Student: The target is a HesA/MoeB/ThiF family protein from the Terrabacteria group: MLAERYQRNLGTITLEENRRLKDFRVCVIGCGGLGGYVIEELARLGIGHIIAVDGDAFQPSNLNRQLFSTEALIGKSKASAACERVHQINSEVEIQARDCFLTEENIESIITDDCHAVVDALDNISARRLLESYCGKKCLPLIHGAIAGWHGQVGVIMPGDKLFDQLYPKDAEKGVEQETGNPSFTPAVIASMEVAETLKVLLAKPGILRNKLLTIDLLEQEYDIIEL

The starting nanobody, numbered sequentially along its chain, is: QVQLQESGGGLVQPGGSLRLSCAASGFKLIFFPMSWVRQAPGEGREWVSDIVGLEGITYYADSVKGRFTIARDNVKNTLYLLMDSLKSDDTAVYYCARGLRARDYDDPNIYWGQGTQVTVSS

Predicted starting complex, target first:
């Protein structure tokens, strides 16, 4: 019998699919604008195991958009705050906080062989390339999302795919980033789409955004899928 | 359909400035790597500059670094190349491209504009 907390998942997913959620492990890289919503929604769905990774602490500039940020949590670990939030939402979810930045040296200890999917909630290219390479090596699906102002994109990188090679130069050294705004709503939209793609991957649903990039312009309300 | 239309070229004296524009239609340029590539008379195509990612990360060839600025206006869907301190060596047809670095200019996934002539001559 399915616990009452999950009964509203039924109809979107089957009873058997819902029962499988407790056995999945998802690693979420980033606990800020995208990552907070991803972690919140995975926990509410009932994903059994979450690894939440972020080496950062909350700053006042996060308060406009980062779901887990509060005035009281300024200066506190983002990963630890994610862990506490999930415990308040759903005690059946096991969450591990990794208060660190992802590196070549620690990635194997963080994204272990028992992970089923990895979610990219990062904001920088070098870490994304590291994730793509590692997930390809370990045969792990990687769900990508990115935002800037009114715009966002989502895609699924299956093992062997090279999404970032199509978006960024291979020999790219650190370039000069353009400053853009990050409002409260764009991360929420894109993170929710990342969660939907994650669920489709875990449950082997058709129609994942593989070799595609879903693009969203919230100012003009324009939604497109780019074939890659 | 994807279209790129350059404008703003012309004749300018050494040390002068120009702003090239590339109006994009059929797609939103913010979601694609965008490039400027130039071709001098009798030469192959030379990569000039890229702007990539939602983050707007910019890259420049060594020959133009510090003198040229790539920019985009995502509301007008227009790519720019601001060229300062122009030299005679900058004389070329300048092409706007959708796609990463024109090292493989025969790649059917790269879309090209028609080009705009820049001539730096005293």
């Amino acid at each position: 019998m399915l616990a009452e907390r999950y009964q509203r998942n039924l109809g979107t997913i089957t009873l058997e699919e819902n029962r499988r959620l407790k056995d999945f492990r998802v690693c979420v890289i980033g606990c800020g604008g995208l990552g907070g919503y991803v972690i919140e929604e995975l926990a509410r769905l009932g994903i059994g195991h979450i690894i939440a990774v972020d080496g950062d602490a909350f700053q006042p500039s996060n308060l406009n958009r980062q779901l887990f940020s509060t005035e009281a949590l300024i200066g506190k670990s983002k990963a630890s705050a994610a862990c506490e939030r999930v415990h308040q939402i759903n005690s059946e979810v096991e969450i591990q906080a990794r208060d660190c930045f992802l590196t070549e040296e620690n990635i194997e200890s963080i994204i272990t062989d028992d992970c089923h999917a990895v979610v990219d909630a990062l904001d920088n290219i070098s870490a994304r390339r590291l994730l793509e390479s590692y997930c390809g090596k370990k045969c792990l699906p990687l769900i990508h999302g990115a935002i800037a102002g009114w715009h966002g994109q989502v895609g699924v990188i299956m093992p062997g795919d090279k999404l970032f090679d199509q978006l960024y130069p291979k020999d790219a050294e650190k370039g000069v980033e353009q400053e853009t705004g990050n409002p409260s709503f764009t991360p929420a939209v894109i993170a929710s789409m990342e969660v939907a793609e994650t669920l489709k991957v875990l449950l082997a649903k058709p129609g994942i955004l593989r070799n595609k990039l879903l693009t969203i312009d919230l100012l003009e309300q324009e939604y497109d899928i780019i074939e890659l | 359909q994807v279209q790129l239309q350059e404008s703003g070229g012309g004749l300018v004296q050494p040390g002068g400035s120009l702003r090239l524009s590339c109006a994009a239609s059929g797609f939103k340029l913010i979601f694609f790597p965008m490039s400027w590539v130039r071709q001098a008379p009798g030469e192959g195509r030379e990569w000039v500059s890229d702007i990539v990612g939602l983050e707007g990360i910019t890259y420049y060839a060594d020959s133009v670094k510090g003198r040229f600025t790539i920019a985009r206006d995502n509301v007008k869907n227009t790519l720019y190349l601001l060229m300062d301190s122009l030299k005679s060596d900058d004389t070329a047809v300048y092409y706007c491209a959708r796609g990463l670095r024109a090292r493989d200019y025969d790649d059917p996934n790269i879309y090209w504009g028609q080009g705009t002539q820049v001539t730096v001559s005293s």

Tutor: Every structure and outcome here is computed, and none has experimental confirmation.

Student: What does G99→R in the binder do to binding?

Tutor: It strengthens predicted binding. Neither residue at this CDR3 position keeps a steady hold on the target. However, binder A102 gains a backbone hydrogen bond with target Q166 and rests against P169, while binder I57 meets target I125. The benefit may be indirect, through the loop's shape. R99 joins the parent sequence.

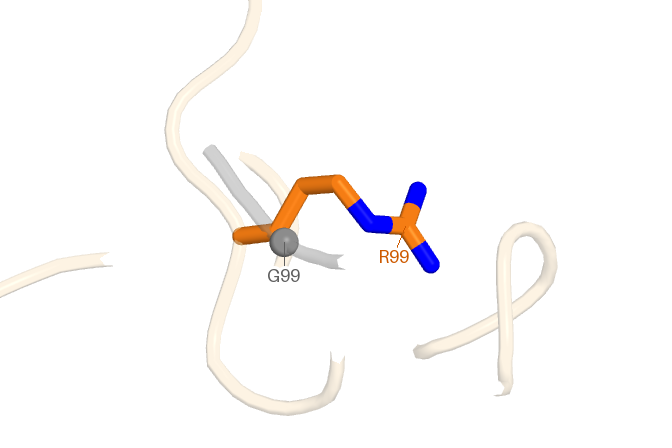
G99→R is shown with the old side chain gray and the new one orange; target residues, blue in other close-ups, are too distant to appear. Here and below, any dashes link polar atoms that lie close in one sampled model; the text follows the consensus of the predictions, so the two can differ.

Student: How would you describe the impact of F32→N?

Tutor: Strongly negative, the predictions say. In CDR1, F32 lies against target I226, which asparagine only grazes. The hydrogen bonds from binder E55 to target Y168 and binder A102 to target Q166 also disappear. A small polar amide probably covers isoleucine poorly compared with a hydrophobic ring.

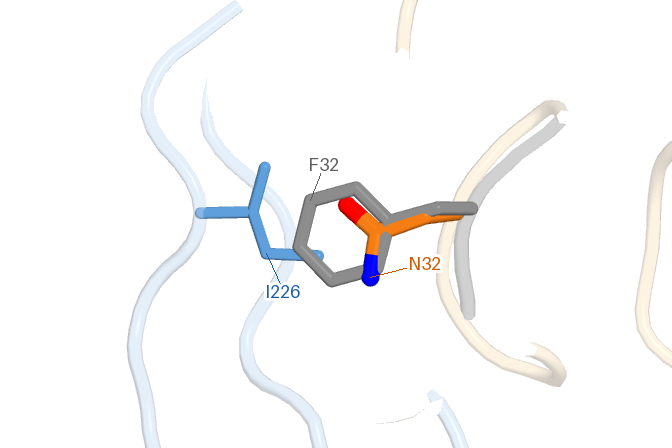
F32→N is shown beside target I226.

Student: Is A102→L a help, a hindrance, or neither?

Tutor: A predicted hindrance. This CDR3 position still touches target P169 but loses its backbone hydrogen bond with Q166. Leucine's bulk may keep the main chain from approaching closely, so alanine stays.

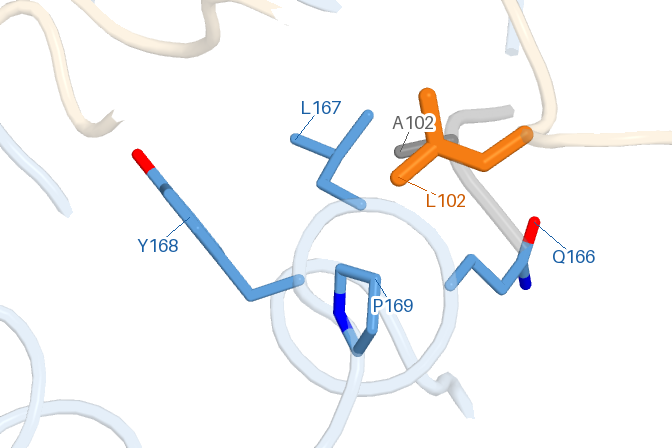
A102→L is shown with target Q166, L167, Y168 and P169.

Student: Does combining F31→Y, E55→Y, G56→Q and T58→H weaken the interaction?

Tutor: Yes, the modelled interaction is far weaker. In the parent sequence, F31 in CDR1 sits against target H151 and T215. In CDR2, E55 forms a salt bridge with target R128 and a hydrogen bond to Y168, while binder G56 and T58 skim a target loop. This design cannot be placed reliably, so its contacts are unknown. Losing the glutamate is a plausible cause, but the changes cannot be separated here.

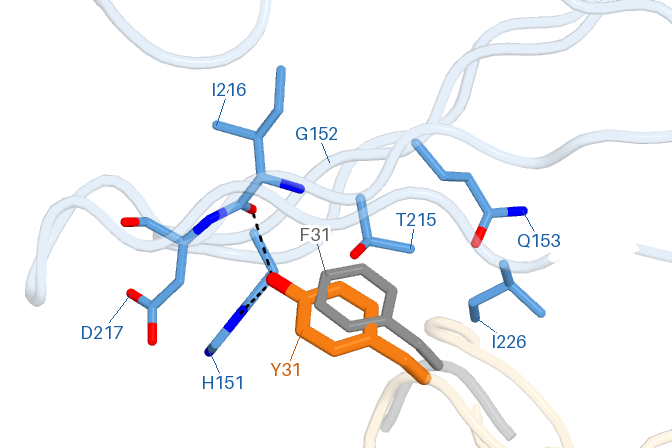
F31→Y is shown with nearby target residues, including H151 and T215.

Student: What do F32→D, D50→Y, L54→T and R101→K do together?

Tutor: They greatly weaken predicted binding. Beforehand, binder F32 covers target I226, binder D50 brushes target P169, and binder R101 hydrogen-bonds to target Q166. L54, in CDR2, nestles against target strand residues A146, I147, G152 and Q153. Afterwards, no trustworthy binding arrangement emerges. Making positions 32 and 54 more polar could spoil their packing, though no single change can be blamed.

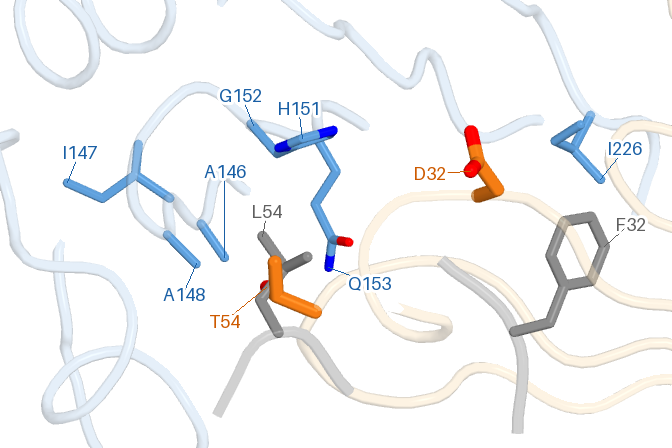
L54→T and F32→D are shown with target residues including A146, I147, Q153 and I226.

Student: How would you describe the impact of D50→L?

Tutor: Negative, according to the prediction. Leucine at this CDR2 position settles against target P169, which aspartate hardly reaches. Binder R103 also gains contact with target K170, but binder P33 leaves target L167. That trade does not clearly explain the decline. The parent sequence keeps D50.

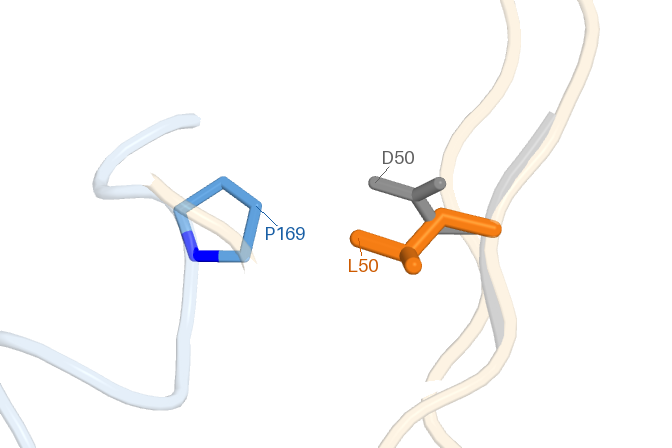
D50→L is shown beside target P169.

Student: What is your verdict on K28→R: help, hindrance, or neither?

Tutor: A hindrance to predicted binding. K28 in CDR1 lies along target D217 and forms salt bridges with both D217 and E222. Arginine retains only the bridge to D217. The charge is unchanged, so lysine's shape presumably fits these acidic residues better.

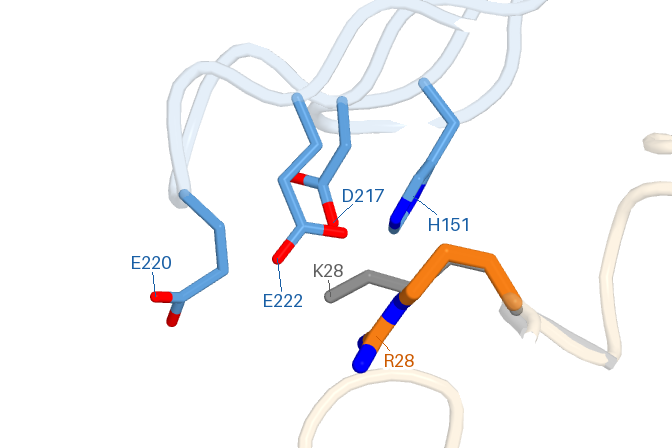
K28→R is shown with target H151, D217, E220 and E222.

Student: Does the set F31→Y, F32→Y, E55→T and R103→L weaken the interaction?

Tutor: Yes, it is predicted to weaken sharply. Both tyrosines preserve the phenylalanines' contacts, and Y31 adds hydrogen bonds to target H151 and the backbone of I216. T55 makes a backbone hydrogen bond with target Q178 but lacks glutamate's links to R128 and Y168. Position 103 in CDR3 has no lasting contact either way, and binder A102 loses target P169. The missing salt bridge may outweigh the new bonds, although this design does not isolate it.

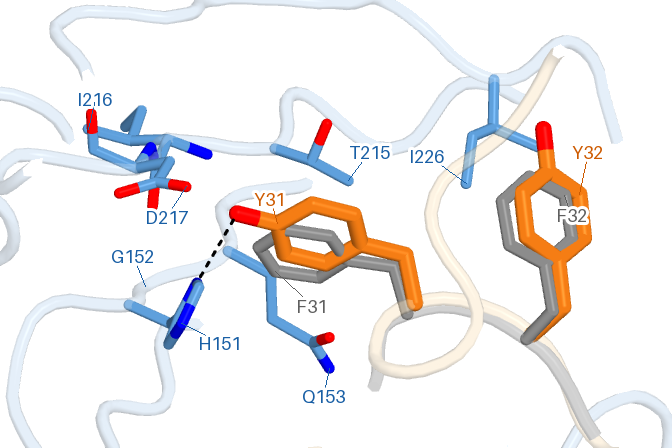
F31→Y and F32→Y are shown with target residues including H151, T215, I216 and I226.

Student: What does E55→S do on its own?

Tutor: It weakens predicted binding severely. Serine is uncharged and probably too short to replace glutamate's bonds to target R128 and Y168, and the binder's placement becomes uncertain. This single change supports the idea that losing E55 also hurts the designs carrying tyrosine or threonine there.

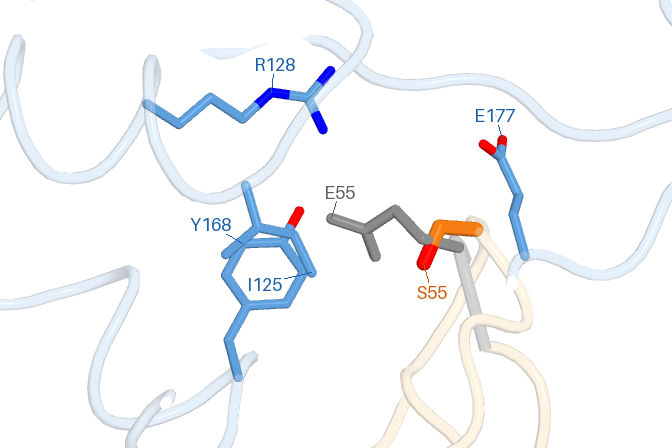
E55→S is shown with target I125, R128, Y168 and E177.

Student: How would you describe the effect of Y59→F?

Tutor: Negative, as modelled. Y59 in CDR2 rests on target loop residues P169 and A172. Phenylalanine keeps these and adds D171 and G175, while binder F31 and E55 also gain contacts. Those gains do not explain the result; perhaps tyrosine's hydroxyl suits this partly polar loop. Y59 stays.

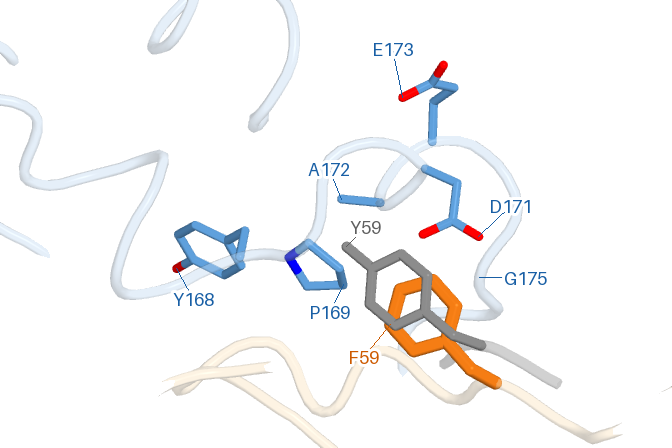
Y59→F is shown with target residues including P169, D171, A172 and G175.

Student: Does L54→I help, hinder, or neither?

Tutor: Neither, really; predicted binding is about the same. Isoleucine keeps leucine's contacts on the target strands and also reaches A148 and H151. This patch seems to accept either hydrophobic shape, and the parent sequence retains leucine.

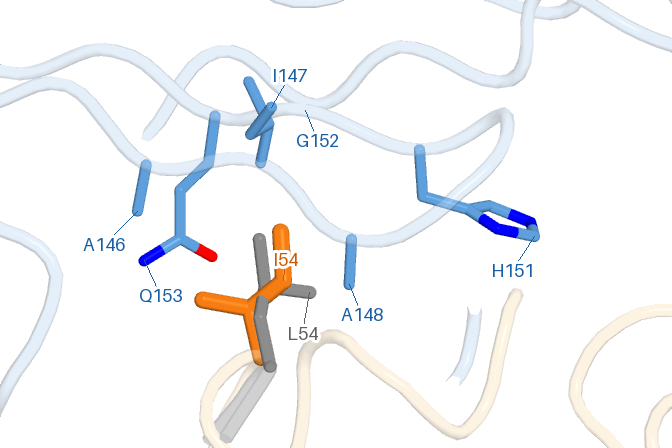
L54→I is shown with target A146 to A148 and H151 to Q153.

Student: Does I57→V weaken the interaction?

Tutor: No, the computed interaction tightens. Valine preserves this CDR2 position's contacts with target I125 and Y168 and adds K174. A smaller hydrophobic side chain may let the target loop sit closer. V57 is carried forward alongside R99.

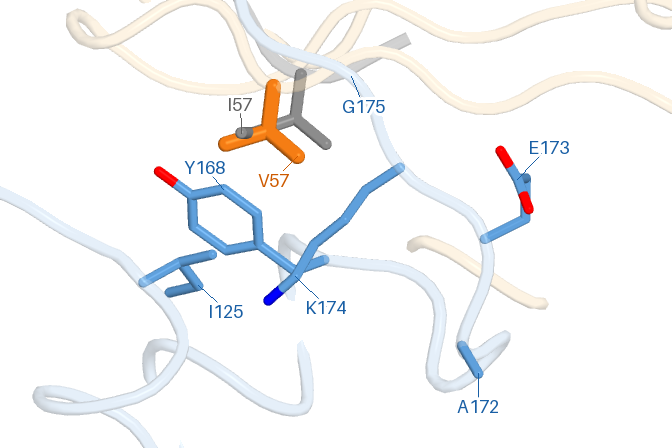
I57→V is shown with target residues including I125, Y168 and K174.

Student: What do L29→V, V52→Y, R103→D and D107→E do to binding?

Tutor: Together they strengthen predicted binding, and all enter the parent sequence. In CDR2, V52 touches target L167 and Y168, whereas Y52 leans on P169, and aromatic rings often pair well with proline. D103 reaches target Q166, where arginine has no stable contact. Binder positions 29 and 107 stay unengaged.

Elsewhere, binder E55 gains packing against target I125 and backbone hydrogen bonds with V176 and E177. Binder P33 loses target L167, and binder L54 loses target H151 and G152. The credit belongs to the set, since no change is tested alone.

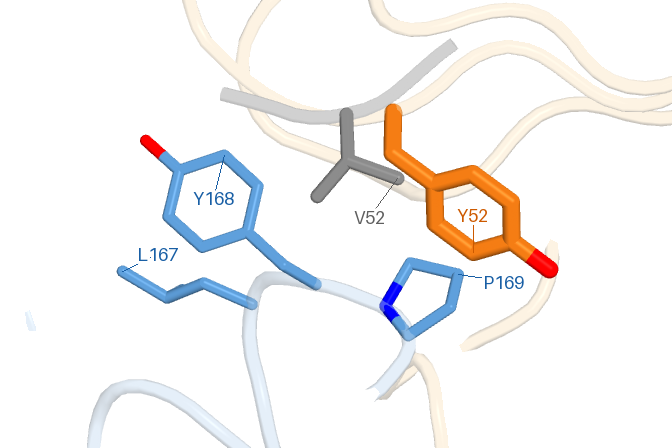
V52→Y is shown with target L167, Y168 and P169.

Student: How would you describe the impact of I110→V?

Tutor: Negligible, by the prediction. Neither side chain at this CDR3 position consistently meets the target. Binder D103 loses its contact with target Q166 at no evident cost, suggesting that contact matters little. I110 stays.

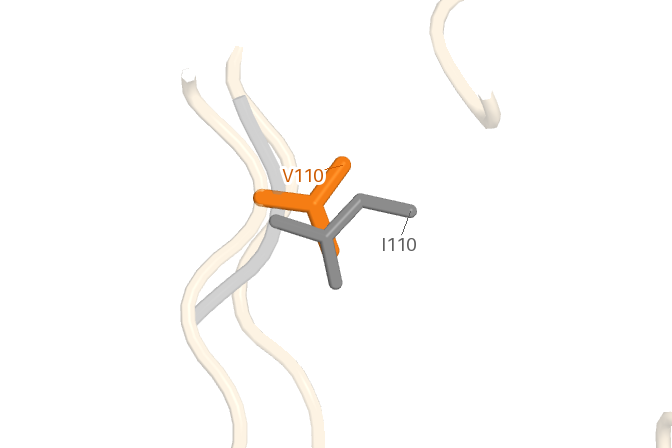
I110→V is shown with no target residue near enough to draw.

Student: Which design comes out best overall?

Tutor: The one carrying L29→V, V52→Y, I57→V, G99→R, R103→D and D107→E. It is predicted to bind far better than the start, with a confidently modelled interface. Its sequence is: QVQLQESGGGLVQPGGSLRLSCAASGFKVIFFPMSWVRQAPGEGREWVSDIYGLEGVTYYADSVKGRFTIARDNVKNTLYLLMDSLKSDDTAVYYCARRLRADDYDEPNIYWGQGTQVTVSS

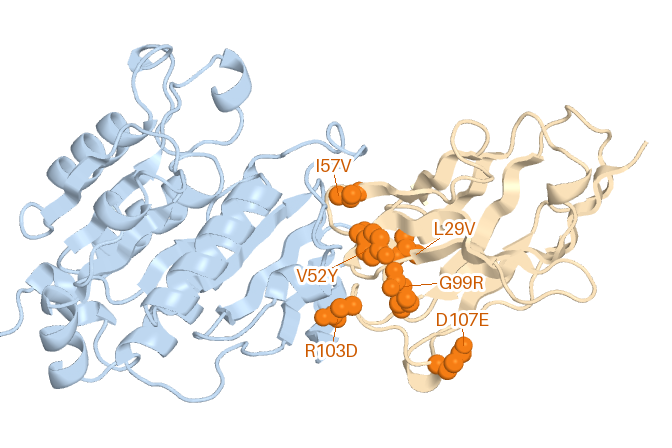
The final complex is shown with the target pale blue, the binder pale orange and the side chains that differ from the start as orange spheres.

Student: What does this target want from a binder?

Tutor: The predictions favor well-placed charges around hydrophobic packing. The clearest preferences are glutamate at binder 55, facing target R128 and Y168, and phenylalanine at 32, covering target I226. They also favor lysine at 28 for target D217 and E222, leucine or isoleucine at 54 against the strands, valine at 57, tyrosine at 59, and a small alanine at 102 beside target Q166. Arginine at 99 appears to help indirectly.

Binder I30 and F31 cover target H151, and framework residues R72 and N74 bond to target E177, but none is tested alone. Likewise, binder Y52 is supported only as part of a group.

The predictions argue against small polar residues at 32 or 55, leucine at 50 or 102, and even the conservative K28→R and Y59→F. Extra contacts alone are an unreliable guide to better predicted binding.